The starting design, a 94-residue minibinder, lay against a bacterial tRNA/rRNA methyltransferase SpoU type domain-containing protein, meeting it with three helices and a loop.

Target sequence: MQPRKIIILENIRSAYNVGNCIRTADALGWEVRLTGYSPSPVENPKVKKTSLGAEEQVQLKQFNYSTDAIQEAKRLGISVIAAEIAPEAVSLTNYKREGKQSLAIIFGNEVEGVLPQTLKAVDEVVFIPMQGVKESLNIGQSSAIIMRELR

Starting binder sequence: MLTEFERLERVYDRLGRLKSEVYSRGGSPEESVKFFLKNFLKIIREEGAEATSESYAKGERFGAAIVAQITGEDDLSDEEIAERFRRRLDEAAR

In silico complex, binder last:
């Protein structure tokens, strides 16, 4: 049985970014969950401009709340982590995916990050260590790095 | 009495349901924005989100994202999206 890999996109405003994440998830064998106001391809066809058909291939689910998506994942024995720069976050370099277990990772709003309630519900918070000036990556870039690293 | 955190959760919940209702209703982008803004103002007022509170600020950001998605403007800068939403909200509140 192959371990499941799930990316959860919480409150992503940009249809462009959601579509890019879906395309990358399809390419790397990840399932996708959309929560909050993240636009789905059904609700907002602009998502398809960057997903380019991947939205029909990936396992895609939509939830009003990230906590519902987290609860579903936990009932299935799937570890849930969040990507966020926070005091409790550990470097992606030091994060250990024991035994290639099933994993869900949450990415949050482009400006506000992951909701506090969502952060309280996850098992661990990780960040991408960077060597340059204090600059965050676009979610399409950061999600791709993480999905590739945690395959 | 609600904490600010609890108020934020209630505002988010109601705005999420409003988003879903706008989608199911259909209509032109202009009709959808008008319906959304009217109900947005009602939600903010009913939940007691003060203009200087975190629940108001995050609710405003949520609303701005939805309106930008409805109007196809979601690829503009965050600052422009927020400015356009605030302007529309001021007009709807008159």
């Amino acid at each position: 049985m192959q371990p499941r890999k799930i990316i959860i996109l919480e409150n992503i405003r940009s249809a462009y970014n959601v579509g890019n994440c879906i395309r990358t998830a399809d390419a790397l064998g990840w399932e996708v969950r959309l929560t909050g106001y993240s636009p789905s391809p059904v609700e907002n066809p602009k998502v398809k401009k960057t997903s380019l058909g991947a939205e029909e291939q990936v396992q895609l689910k939509q939830f009003n709340y990230s906590t519902d998506a987290i609860q579903e994942a936990k009932r299935l024995g799937i570890s849930v982590i969040a990507a966020e720069i926070a005091p409790e976050a550990v470097s992606l370099t030091n994060y250990k995916r024991e035994g290639k277990q099933s994993l869900a990772i949450i990415f949050g709003n482009e400006v506000e990050g992951v909701l506090p309630q969502t952060l309280k519900a996850v098992d661990e918070v990780v960040f991408i260590p960077m060597q340059g000036v204090k600059e965050s990556l676009n979610i399409g870039q950061s999600s791709a790095i993480i999905m590739r690293e945690l395959r | 009495m609600l904490t600010e955190f609890e108020r934020l959760e209630r505002v988010y919940d109601r705005l999420g349901r409003l988003k879903s209702e706008v989608y199911s209703r259909g209509g032109s982008p202009e009709e959808s924005v008008k319906f959304f803004l009217k109900n947005f103002l009602k939600i903010i007022r009913e939940e007691g989100a003060e203009a200087t509170s975190e629940s108001y600020a995050k609710g405003e950001r949520f609303g701005a994202a939805i309106v930008a998605q409805i109007t196809g403007e979601d690829d503009l800068s965050d600052e422009e999206i927020a400015e356009r939403f605030r302007r529309r909200l001021d007009e709807a509140a008159r």

The binder's first helix ran from target Gln117, past Tyr65, to Glu43. Its third helix covered target Tyr37 and paired two basic residues with target Glu112. The following loop and the fourth helix presented aspartates to target Lys46 and Arg13.

All structures and binding changes described here were computed by a predictive model rather than measured. Each candidate was made from, and compared with, the best design up to that point, called the baseline.

## Candidate 1: K19I

K19I replaced a first-helix lysine that rested on target Tyr37 and formed a salt bridge with target Glu43. The model predicted greatly impaired binding. It could not place the variant reliably, so the new contacts were unknown. A short, branched hydrocarbon probably could not substitute for lysine's reach and charge.

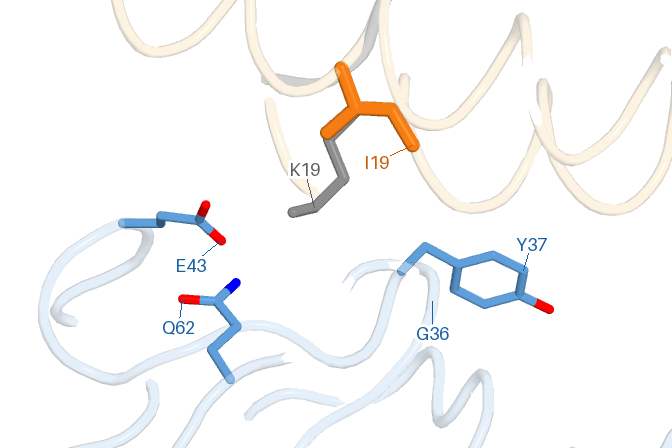
K19I laid onto the earlier pose, with the old side chain gray, the new one orange, and target Gly36, Tyr37, Glu43 and Gln62 blue. Only one of the repeated predictions is pictured each time, with dashes for its possible hydrogen bonds; the text follows the consensus of the predictions, so the two can differ.

## Candidate 2: Y23K

One turn along, Y23K changed a tyrosine that lay against target Glu43. Computed binding was far weaker, and no dependable pose emerged. Although lysine could in principle pair with the glutamate, the broad ring apparently mattered more here than a complementary charge.

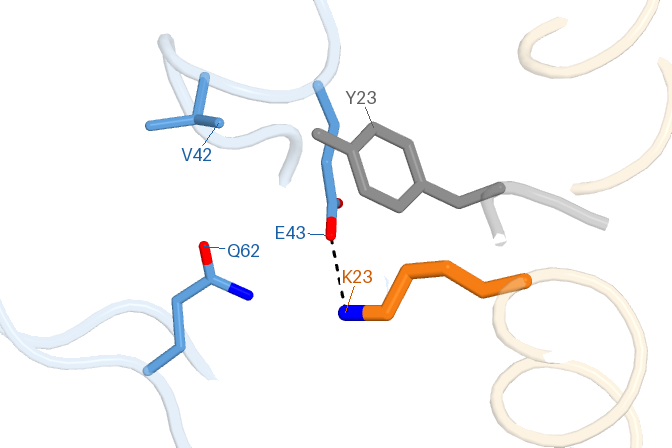
Y23K beside target Val42, Glu43 and Gln62.

## Candidate 3: D75Y

D75Y put tyrosine in place of a loop aspartate that was salt-bridged to target Lys46. Next to the baseline, the variant was predicted to bind worse. Tyr75 only grazed target Arg13, which seemed poor compensation for the lost ion pair.

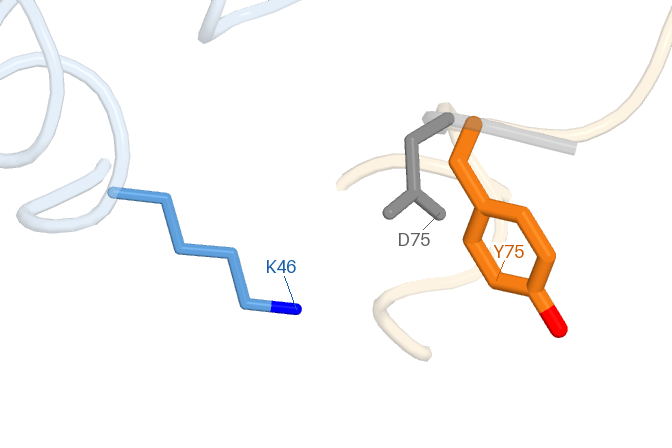
D75Y shown with target Lys46.

## Candidate 4: Q69W

Q69W altered a third-helix glutamine that hydrogen-bonded to the backbone of target Arg13 and Tyr37 and leaned on target Pro39. The variant was expected to associate far less readily than the baseline. Its placement was uncertain, but a bulky indole was unlikely to reproduce the bonds of a slender amide so near the target's main chain.

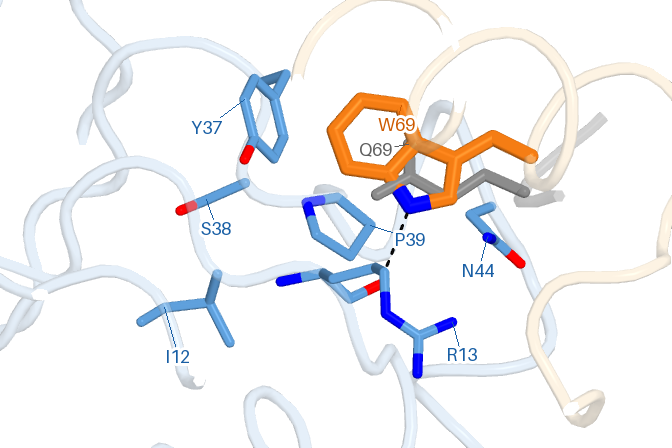
Q69W among target Ile12, Arg13, Tyr37, Ser38, Pro39 and Asn44.

## Candidate 5: Y23F

Y23F removed only the hydroxyl from the binder ring lying against target Glu43. The modelled grip was far tighter than before, and this candidate became the baseline.

Phe23 kept the same contact, while others shifted. Binder Glu9 took over from Asp13 against target Tyr65, Asp13 sat near the like-charged target Asp68, and binder Asp74 gained a hydrogen bond to target Asn44. Binder Ala65 and Gln69 lost their contacts with target Arg13. Together with Y23K, this suggested a preference for a nonpolar ring, perhaps because the hydroxyl was costly to strip of water. The contacts alone did not explain the size of the gain.

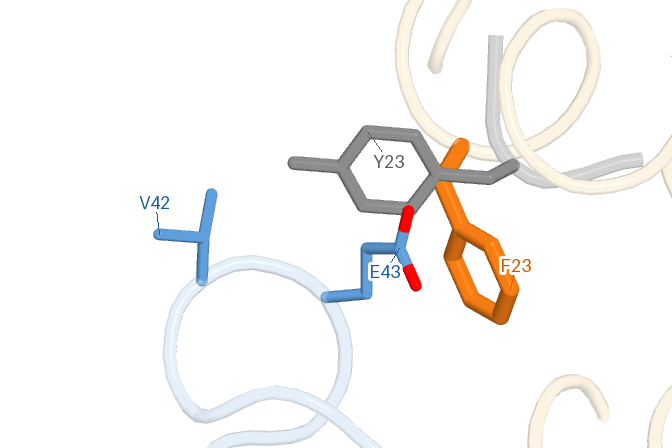
Y23F beside target Val42 and Glu43.

## Candidate 6: D75Y

D75Y was next made with Phe23 in place, again removing an aspartate paired with target Lys46. The result was a much weaker predicted binder than the baseline. Tyr75 found no lasting partner, and neighbouring Asp74 no longer packed against that lysine. The two aspartates appeared to hold it cooperatively.

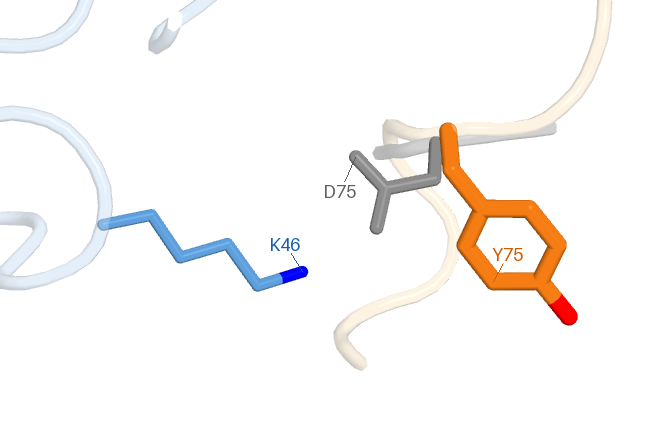
D75Y in the Phe23 design, with target Lys46.

## Candidate 7: G72D

G72D added an acidic side chain to a loop glycine whose backbone hydrogen-bonded to target Lys46. The model indicated impaired binding. Asp72 formed a salt bridge with the lysine, but the backbone bond was gone. The exchange may have been unfavorable, or the loop may have needed glycine's conformational freedom.

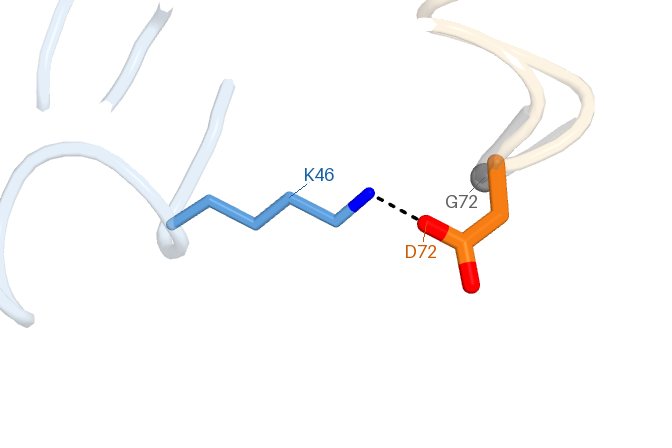
G72D shown with target Lys46.

## Candidate 8: Q69K

Q69K replaced the glutamine that, in this baseline, bonded to the backbone of target Tyr37 and touched target Pro39. Association was predicted to be much less favorable, and the model settled on no trustworthy arrangement. With both lysine and tryptophan disfavored, the site seemed to call for the size and bonding geometry of a neutral amide.

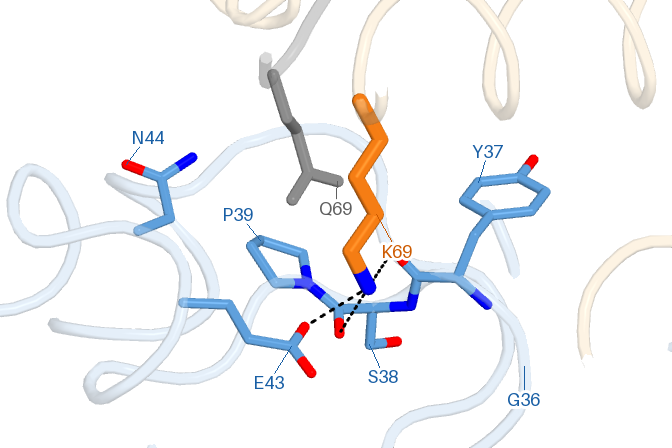
Q69K among target Gly36, Tyr37, Ser38, Pro39, Glu43 and Asn44.

## Candidate 9: D74Q

D74Q neutralized and lengthened a loop residue that packed and ion-paired with target Lys46, hydrogen-bonded to target Asn44, and bonded through its backbone to target Arg13. The computed grip was far looser than before. Gln74 preserved both hydrogen bonds but lost the lysine, which pointed to charge as the aspartate's key contribution.

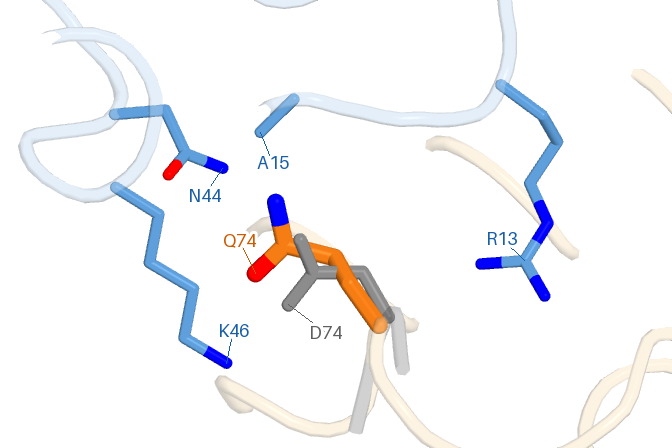
D74Q with target Arg13, Ala15, Asn44 and Lys46.

## Candidate 10: G72L

G72L placed leucine at the glycine whose backbone bonded to target Lys46. This gave a weaker predicted binder than the baseline. The backbone bond survived, so the contacts did not explain the decline. Since acidic and hydrophobic replacements both fell short, the loop probably favored a shape most accessible to glycine.

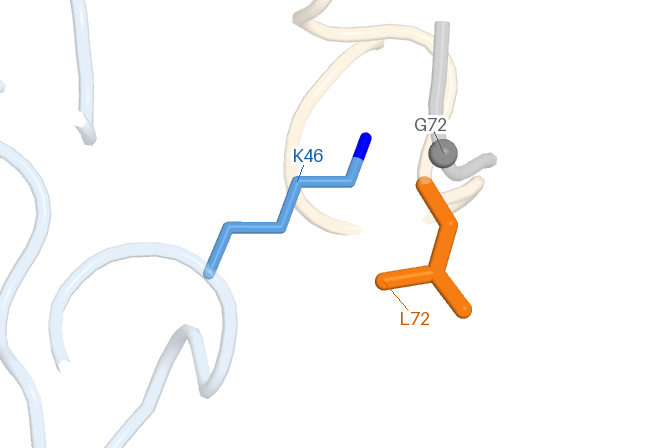
G72L beside target Lys46.

## Candidate 11: Y12H/D78Y

Y12H/D78Y changed two separate patches. In the first helix, Tyr12 had hydrogen-bonded to target Asn11 and nestled against it and target Tyr65 and Leu115. In the fourth, Asp78 had formed a salt bridge with target Arg13.

The model predicted severely impaired binding and gave no reliable pose. A smaller ring and a lost charge were both plausible causes, and this candidate could not separate them.

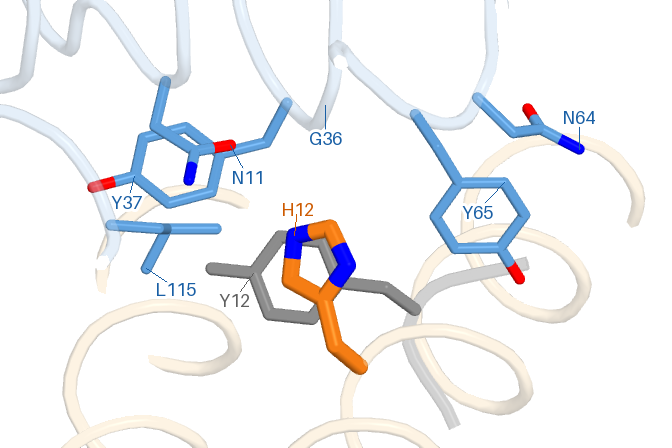
Y12H among target Asn11, Gly36, Tyr37, Asn64, Tyr65 and Leu115.

## Candidate 12: Y12N/R61D

Y12N/R61D removed the ring that met target Asn11, Tyr65 and Leu115, and reversed the charge of a third-helix arginine that lay along target Glu112 in a salt bridge. Computed binding was far weaker, with the binder's position unresolved. Lost packing at position 12, repulsion between Asp61 and the target glutamate, or both could have been responsible.

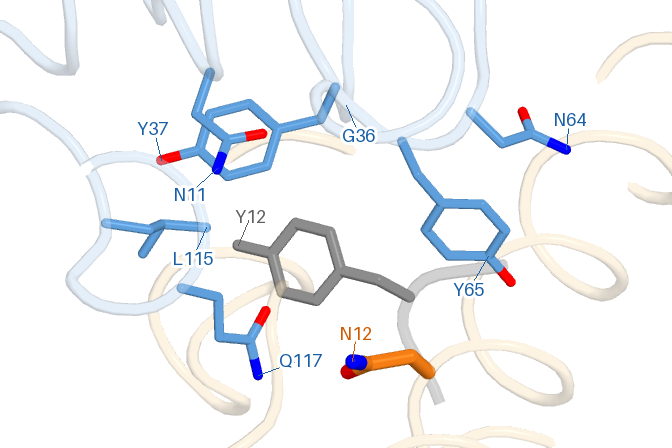
Y12N with target Asn11, Gly36, Tyr37, Asn64, Tyr65, Leu115 and Gln117.

## Candidate 13: D13Y/R61M

D13Y/R61M removed two binder charges. Asp13, in the first helix, had hydrogen-bonded to target Asn64 while sitting near target Asp68, and Arg61 had paired with target Glu112. Next to the baseline, the variant was predicted to bind better, and both mutations were carried forward.

Tyr13 packed against target Tyr65, while Met61 just brushed target Tyr37. Added aromatic contact and relief of repulsion may have outweighed the lost polar bonds, although neither mutation was tested alone.

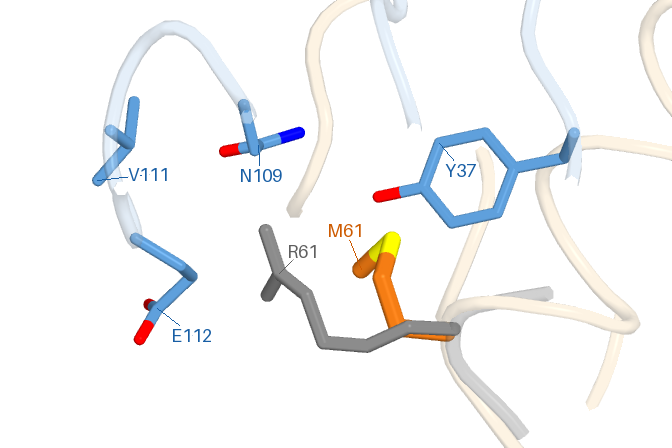
R61M with target Tyr37, Asn109, Val111 and Glu112.

## Candidate 14: F5H/L76D

F5H/L76D made two hydrophobic binder residues polar. Phe5, early in the first helix, had covered target Pro116, Gln117 and Lys120, with a backbone hydrogen bond to the glutamine. Loop residue Leu76 had bonded through its backbone to target Arg13. The variant was expected to associate less readily than the baseline.

His5 touched only target Gln117, whereas Asp76 kept the backbone bond. Binder Met61 gained contact with target Glu112, but binder Leu8 and Asp74 lost packing against target Gln117 and Lys46, respectively. Either mutation could have loosened its own patch.

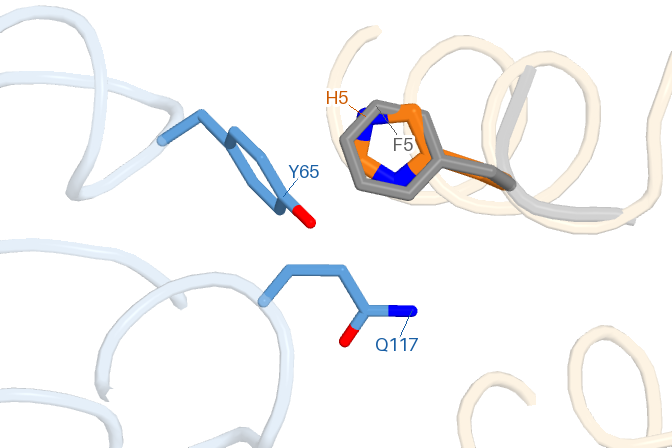
F5H with target Tyr65 and Gln117, the old binder laid onto the new pose.

## Candidate 15: F5E

F5E exchanged the ring covering target Pro116, Gln117 and Lys120 for a glutamate. The modelled grip was looser than before. Glu5 made a salt bridge with the lysine but kept none of the packing. An ion pair here was apparently worth less than a broad nonpolar contact with the target helix.

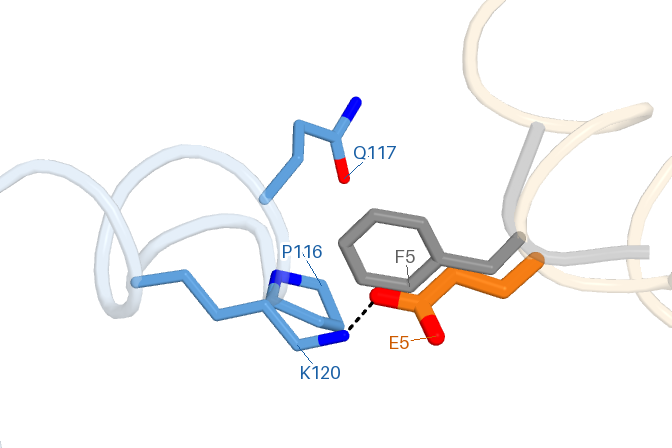
F5E beside target Pro116, Gln117 and Lys120.

## Candidate 16: A57R

A57R extended a third-helix alanine that had made no consistent contact with the target. The result was a stronger predicted binder, which became the baseline. Arg57 joined binder Lys58 in pairing with target Glu112, although binder Glu54 also came near that acid. The gain probably arose from adding a salt bridge without surrendering an existing contact.

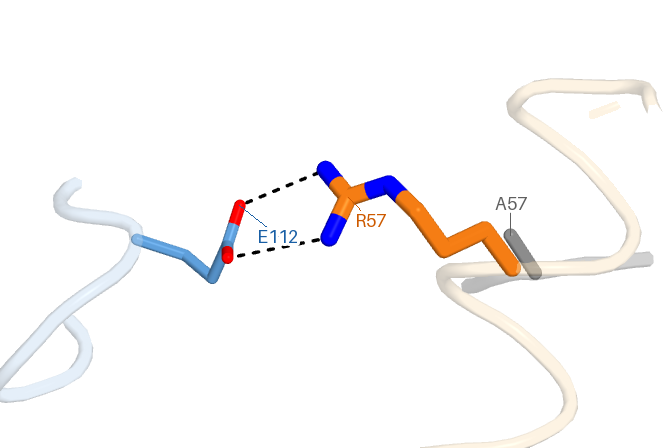
A57R shown with target Glu112.

## Candidate 17: D78Y

D78Y, now on its own, replaced the fourth-helix aspartate paired with target Arg13. The model predicted greatly impaired binding. Tyr78 scarcely reached the arginine, and new contact between binder Met61 and target Glu112 did not compensate. The lost salt bridge was the likely cause, and might also have accounted for the Y12H/D78Y result.

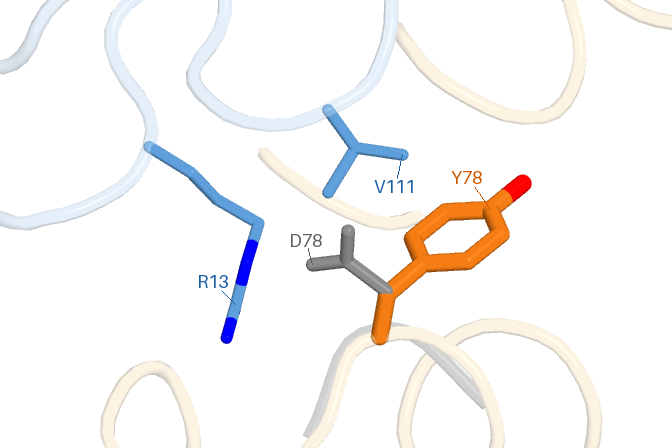
D78Y beside target Arg13 and Val111.

## What the predictions favored

The best design overall carried D13Y/Y23F/A57R/R61M. It was predicted to bind far better than the start, and its interface was modelled with confidence.

Final binder sequence: MLTEFERLERVYYRLGRLKSEVFSRGGSPEESVKFFLKNFLKIIREEGAEATSESYRKGEMFGAAIVAQITGEDDLSDEEIAERFRRRLDEAAR

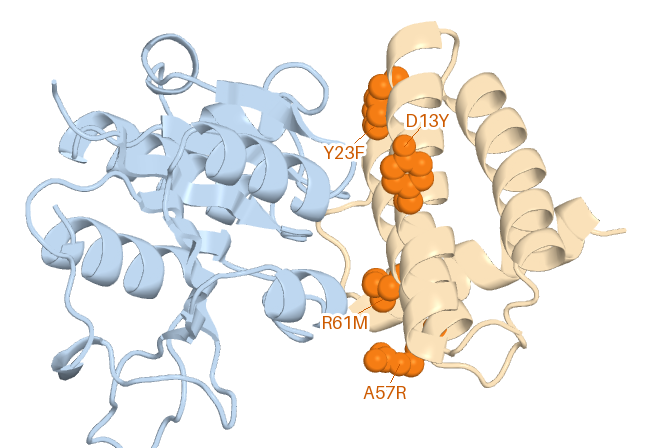
The final complex, with the target pale blue, the binder pale orange, and side chains that differ from the start as orange spheres.

The predictions favored a binder that matched the target's charges patch by patch: aspartates at 74, 75 and 78 for target Lys46 and Arg13, lysine at 19 for target Glu43, and basic residues at 57 and 58 for target Glu112. Glutamine was preferred at 69, against the target backbone, and glycine at 72.

Rings supplied much of the packing, with phenylalanine favored at binder positions 5 and 23. Tyrosines at 12 and 13 met target Tyr65, though their support, like that for binder Met61, came only from paired mutations. Binder Phe62, Ala65 and Ile66 covered target Tyr37 but were never varied.

The predictions argued against neutralizing those three aspartates, replacing binder Lys19 or Gln69, adding a side chain at 72, and trading a well-packed ring for a charge. New salt bridges did not pay where they displaced existing contacts, and the one that was favored came from a previously idle position.